Substitutions in a minibinder against an HPr family phosphocarrier protein

The starting design is an 89-residue minibinder that lays its third and fourth helices against a mostly helical face of its target, an HPr family phosphocarrier protein from Oscillospiraceae.

Target sequence: MTHVKVFFKSANDIKLFIHKLSGYDAAATIGDPENRVNAKSIIGIFSQDLSKPLTLNIDCDHCPEVLDDISEFIVKEDDR

Starting design: SMLTVARIKERVEEIAEAHPALGKIAKKKAEEVMGAKDPAAMFVRVSAALDNELEALVNAGLSREGAPKLGKLLHELLQQLEKFAEENQ

The predicted pose of the binder on its target:
Amino acid sequence: MTHVKVFFKSANDIKLFIHKLSGYDAAATIGDPENRVNAKSIIGIFSQDLSKPLTLNIDCDHCPEVLDDISEFIVKEDDR
Amino acid sequence: SMLTVARIKERVEEIAEAHPALGKIAKKKAEEVMGAKDPAAMFVRVSAALDNELEALVNAGLSREGAPKLGKLLHELLQQLEKFAEENQ
């Protein structure tokens, strides 16, 4: 299971994110543990608090191609 | 259960109040799940259909405040429809 933080600046970011993520078979969820939703669902993503970074969970142990493809949405908290 | 059906109707009404055209679609899709011989299979199809409807509204210029509001309402409806499907397997 891979965990990263993502942030969406606009609805276009969300549409592109879902498009890219949907190209992979790995299941993915987004949100806090008590309210995780399908990361490939636009309803799911818009139901979240979009004002802050969200935790993305991808059902893969090592998936660099997925992370590369969505890298523009990933928040690098060490890179201030 | 009758509580779940009542909650589904409430969620549909909330959606219709926020967006009448989407509410009409949500009502039709909820009725399809509740009337299906296999509600779980229909729920999967309805979930995808409602995703497509919200995406279409976003593409048509749904406001930055409108999309999260409708997303939360649709999410709540889908939670109740999933519960209905689980109760009626």

The binder's L54, V58, A67, P68, L74 and L78 cover a hydrophobic patch formed by target I42, I43 and F46. Binder D51 hydrogen bonds to target S41 and the neighboring backbone, and binder N59 to target K15.

All structures and outcomes here express how a predictive model sees the interface; none is measured. Each step makes substitutions in the parent sequence, the best binder so far, and is judged against it.

1. What follows from E to M at position 55 and L to F at position 74, where E55 rests on target I42 and L74 on target I43? Prediction: Predicted affinity decreases, and the parent sequence stays. M55 keeps target I42 and adds I18, while F74 still meets I43. The contacts alone do not explain the decline.

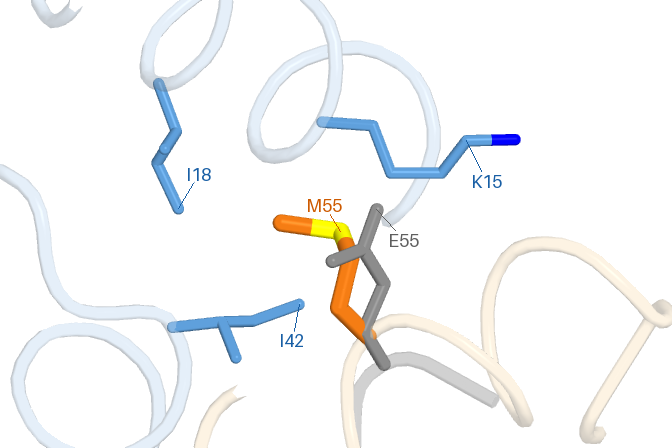
E to M at position 55, with the old side chain gray, the new one orange, and target K15, I18 and I42 blue. The close-ups each come from a single predicted structure, whose polar contacts are dashed; some don't hold up in repeat predictions, and the text doesn't count them.

2. Binder L50 grazes target I43, V58 lies against target K15 and F46, and L78 contacts I43. How does the design respond to L to A at position 50, V to A at position 58 and L to V at position 78? Prediction: Predicted affinity decreases sharply. No reliable arrangement of the complex emerges. All three side chains shrink, so together they probably leave the hydrophobic patch poorly covered.

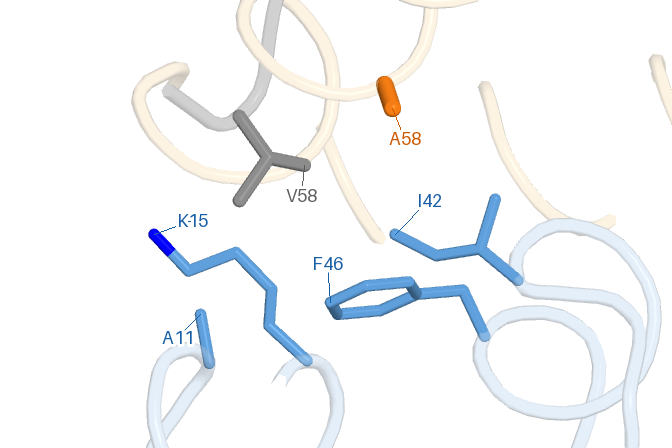
V to A at position 58, overlaid on the parent's pose near target A11, K15, I42 and F46.

3. What about D to I at position 51 and V to Y at position 58? D51 hydrogen bonds to target S41 and the backbone of I42 and I43, while V58 meets target K15 and F46. Prediction: There is a large decrease in predicted affinity. The binder cannot be placed with confidence. Isoleucine cannot supply aspartate's side-chain hydrogen bonds, and tyrosine may crowd the space that valine fills.

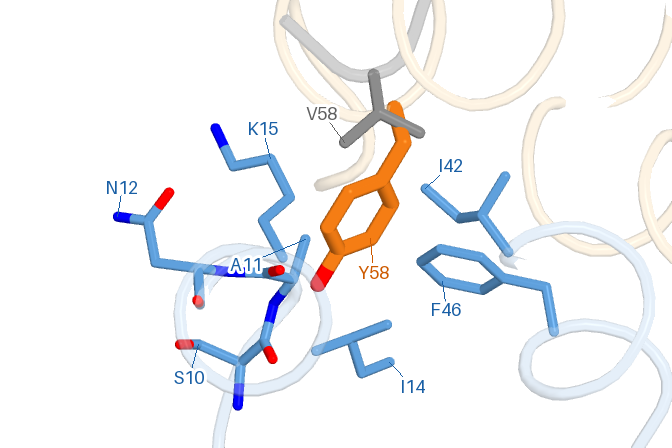
V to Y at position 58, overlaid on the parent's pose near target A11, I14, K15 and F46.

4. Binder L50 brushes target I43, and G71 lightly touches target I43, F46 and S47. What comes of L to E at position 50 with G to K at position 71? Prediction: Predicted affinity decreases greatly. The binding geometry becomes uncertain. Glycine may let helix 4 approach closely, leaving little room for lysine, and both substitutions bring charge near a nonpolar surface.

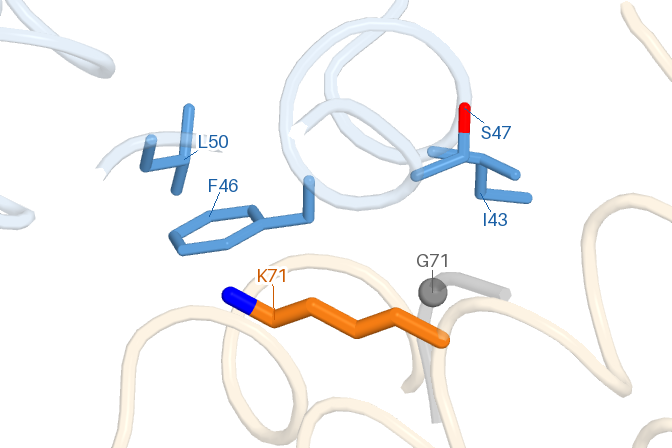
G to K at position 71, overlaid on the parent's pose beside target I43, F46, S47 and L50.

5. On helix 3, L54 nestles against target I42, I43 and F46, and E55 against I42. What is the effect of L to Q at position 54 and E to R at position 55? Prediction: A steep decrease in predicted affinity follows. There is no dependable pose to inspect. Burying a polar amide among hydrophobic residues is a likely cost, although the charge reversal could also matter.

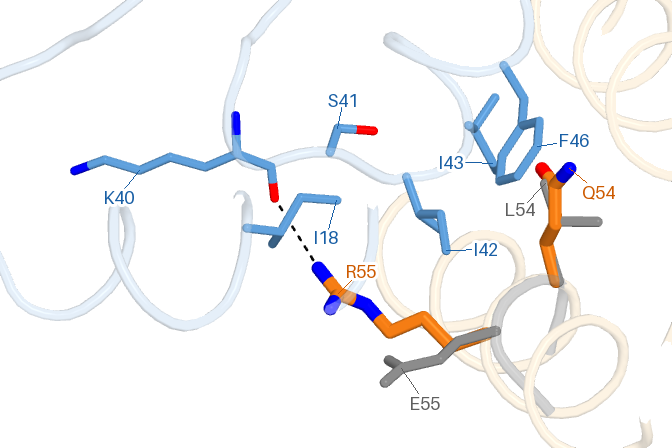
L to Q at position 54 and E to R at position 55, with target K40, I42, I43 and F46.

6. On helix 4, K72 contacts target S47 and L74 contacts target I43. How do K to E at position 72 and L to K at position 74 fare? Prediction: Predicted affinity decreases markedly. The model settles on no trustworthy complex. Lysine at 74 may have to shed water to sit against I43, a penalty that leucine largely avoids, but its effect is not separated from that of E72.

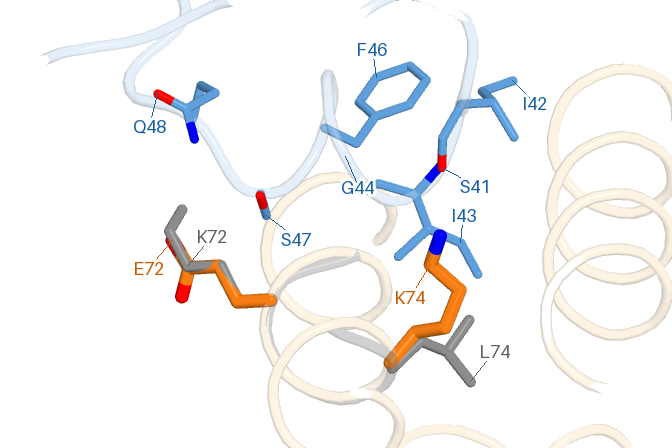
K to E at position 72 and L to K at position 74, overlaid on the parent's pose by target I43, F46 and S47.

7. What happens with L to E at position 50, D to W at position 51 and L to A at position 74? Binder L50 skims target I43, L74 rests on it, and D51 bonds to target S41 and the adjoining backbone. Prediction: The decrease in predicted affinity is large. The binder's placement is unresolved. Tryptophan probably cannot reproduce aspartate's hydrogen bonds, and the other substitutions remove hydrophobic surface around I43.

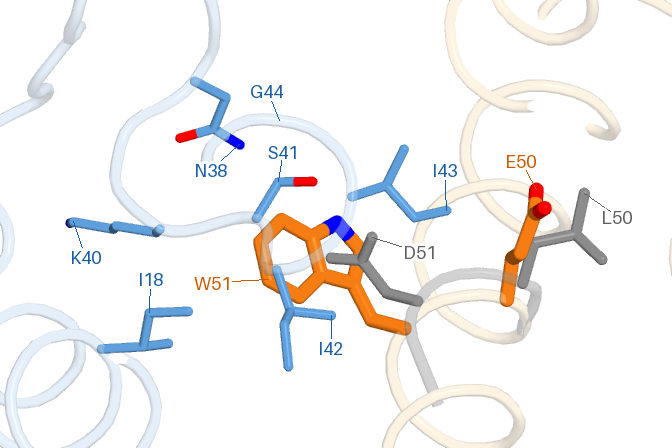
D to W at position 51 and L to E at position 50, overlaid on the parent's pose near target K40, S41, I42 and I43.

8. Neither A40 on helix 3 nor R64 on helix 4 touches the target consistently. What results from A to L at position 40 and R to F at position 64? Prediction: Predicted affinity increases greatly, and both substitutions enter the parent sequence. L40 still has no steady contact, but F64 settles against target K9, S10, A11, F46 and L50. The ring probably accounts for the gain by extending the buried hydrophobic surface, though it is not tested alone.

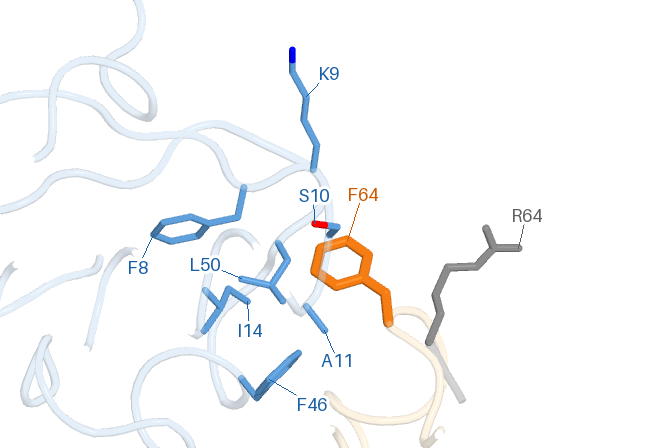
R to F at position 64, among target K9, S10, A11, F46 and L50.

9. Binder F64 now spans target K9, S10, A11, F46 and L50, while A67 meets target F46 and K72 meets S47. What do F to R at position 64, A to S at position 67 and K to L at position 72 do? Prediction: Predicted affinity decreases sharply. R64 retains only target L50, adding a hydrogen bond to its backbone. S67 and L72 keep the old partners, and binder V58 gains target I42. The new bond seems poor compensation for the ring's broad packing, though the other substitutions may contribute.

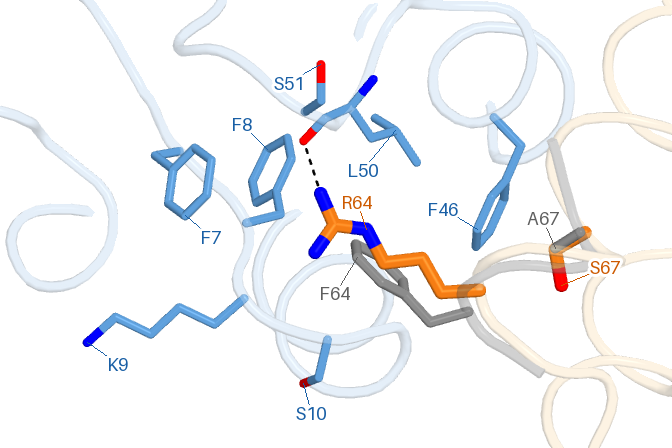
F to R at position 64 and A to S at position 67, with target K9, S10, F46 and L50.

10. Binder E55 leans on target I42, and N59 hydrogen bonds to target K15. How does the design fare with E to F at position 55 and N to Y at position 59? Prediction: The pair brings a large decrease in predicted affinity. F55 stays on I42, but Y59 hardly reaches K15. Binder V58 gains target I42, while L54 loses F46. Giving up both a hydrogen bond and a negative charge near that lysine is a plausible cause.

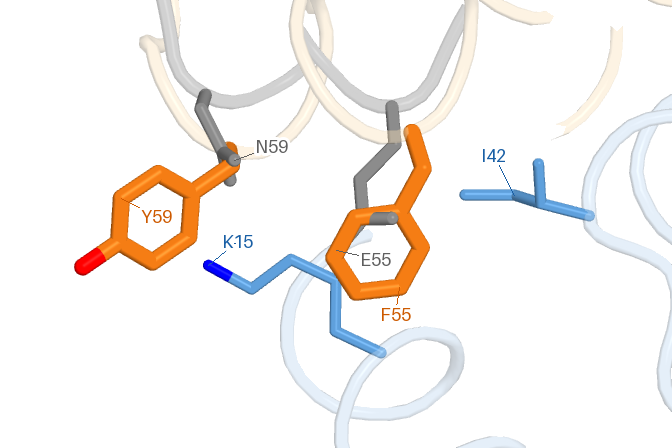
E to F at position 55 and N to Y at position 59, beside target K15 and I42.

11. What follows from K to E at position 9 and H to F at position 75? Binder K9, on helix 1, has no lasting target contact, while H75 lies against target V37 and S47. Prediction: Predicted affinity decreases. E9 makes no steady contact either, and F75 keeps both partners while adding target I43. These contacts offer no clear explanation; histidine may simply suit a partly polar edge better.

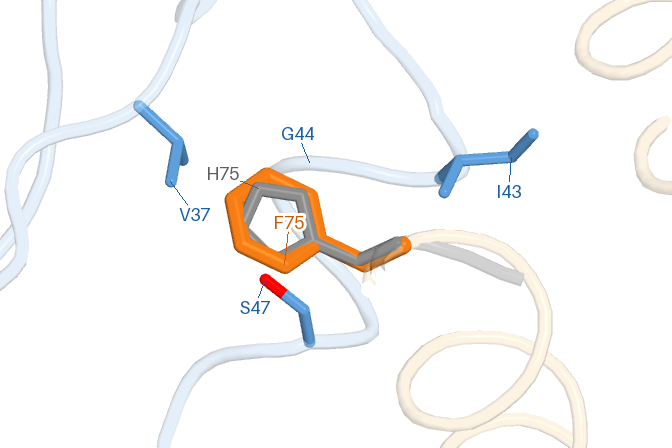
H to F at position 75, with target V37, I43, G44 and S47.

12. Binder L50 just reaches target I43, K72 meets target S47, and H75 meets V37 and S47. What is the effect of L to Y at position 50, K to P at position 72 and H to Y at position 75? Prediction: Predicted affinity decreases steeply. No convincing pose is found. Proline lacks the backbone hydrogen needed within a helix and may distort helix 4, while the tyrosines could add crowding.

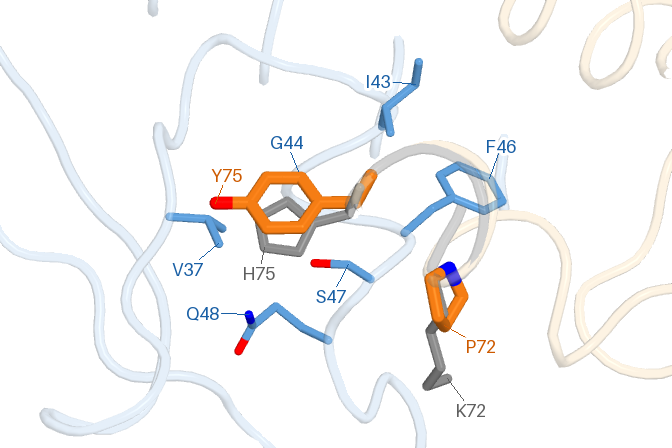
H to Y at position 75 and K to P at position 72, near target V37, I43, F46 and S47.

13. Binder D51 bonds to target S41 and the I43 backbone, and H75 rests on target V37 and S47. What comes of D to Y at position 51 with H to A at position 75? Prediction: Predicted affinity decreases by a wide margin. The complex is too uncertain for contacts to be read. Isoleucine, tryptophan and tyrosine at 51 all accompany this result, suggesting a need for aspartate's compact hydrogen bonding, although each comes with other substitutions.

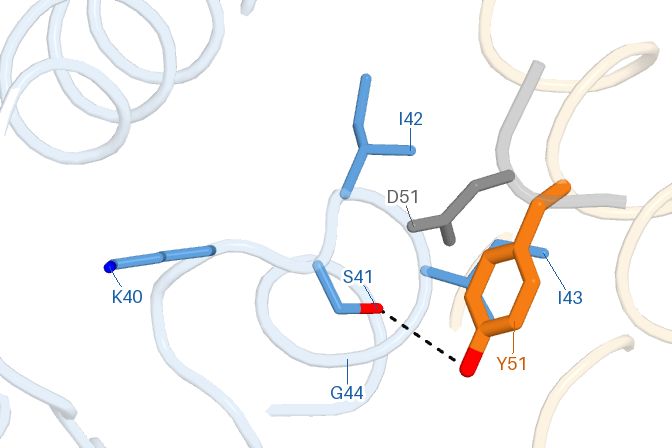
D to Y at position 51, beside target S41, I42 and I43.

14. Binder P68 sits on target F46, while E14 on helix 1 and E82 on helix 4 make no persistent contact. What happens with E to K at position 14, P to K at position 68 and E to R at position 82? Prediction: Predicted affinity increases, and all three join the parent sequence. K68 contacts target F46 and L50, while K14 and R82 find no steady partner. Binder L54 loses target F46, and F64 loses target K9. Lysine's long hydrocarbon stem may improve packing, but a more regular helix or the added positive charge could also be responsible.

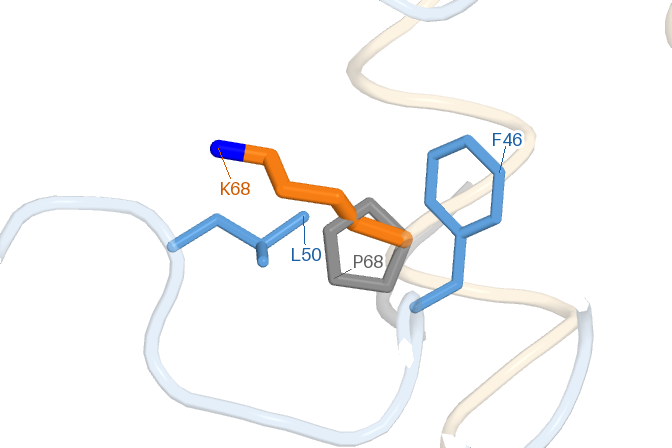
P to K at position 68, with target F46 and L50.

15. What about F to I at position 64 and K to Q at position 72? F64 contacts target S10, A11, F46 and L50, whereas K72 now only brushes target F46 and S47. Prediction: A decrease in predicted affinity results. I64 keeps only target S10, Q72 grazes S47, and binder K68 loses target F46. Hydrophobicity alone appears insufficient at 64, where the ring's size and shape probably matter.

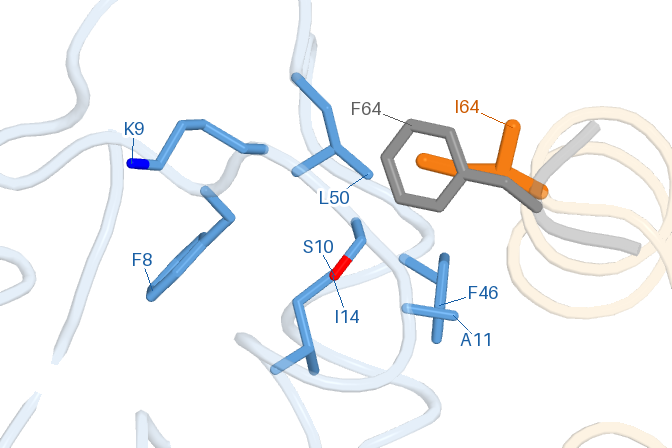
F to I at position 64, among target S10, A11, F46 and L50.

16. Binder L54 meets target I42 and I43, V58 meets target K15, and G71 skims I43, F46 and S47. What results from L to V at position 54, V to D at position 58 and G to F at position 71? Prediction: Predicted affinity decreases greatly. V54 keeps its partners, D58 has no stable contact, and F71 rests on target F46. Target K15 trades its hydrogen bond with binder N59 for bonds to the backbone of E55 and L57. Binder F64 regains target K9, while D51 stops packing against target I42. These shifts suggest that bulk at 71 and charge at 58 may unseat the helices.

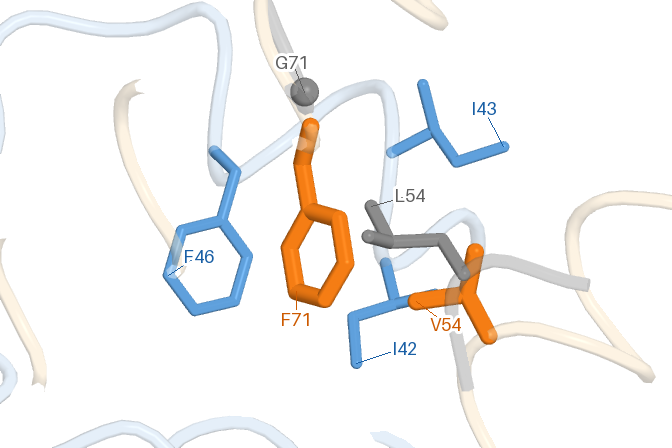
L to V at position 54 and G to F at position 71, against target I42, I43 and F46.

The best design comes from step 14. It carries A to L at position 40 and R to F at position 64, followed by E to K at position 14, P to K at position 68 and E to R at position 82. Its predicted affinity is far above that of the start, and its interface is modelled with confidence.

Final design: SMLTVARIKERVEKIAEAHPALGKIAKKKAEEVMGAKDPLAMFVRVSAALDNELEALVNAGLSFEGAKKLGKLLHELLQQLRKFAEENQ

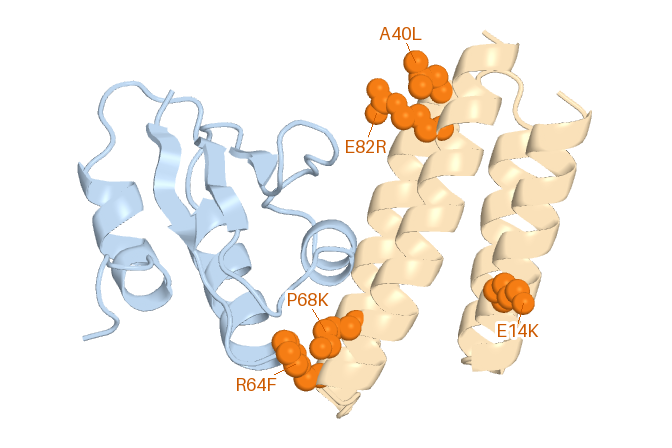
The final complex, with the target pale blue, the binder pale orange and side chains that differ from the start as orange spheres.

The predictions favor hydrophobic cover for target I42, I43 and F46, supplied by leucines at binder positions 54, 74 and 78 and alanine at 67, with valine at 58 beside target K15. They favor extending that cover toward target A11 and L50 with an aromatic ring at 64, and possibly with lysine's long side chain at 68. The preferred polar anchors are aspartate at 51, for target S41 and the adjacent backbone, and asparagine at 59, for target K15. Glutamate at 55 and histidine at 75 are worth keeping, since added nonpolar contacts there come with no predicted gain.

Because substitutions always come in groups, these preferences remain inferences. The predictions argue against replacing D51 with a hydrophobic residue, shrinking the central nonpolar side chains or making them polar, removing the ring at 64, adding bulk at G71, and placing proline at 72.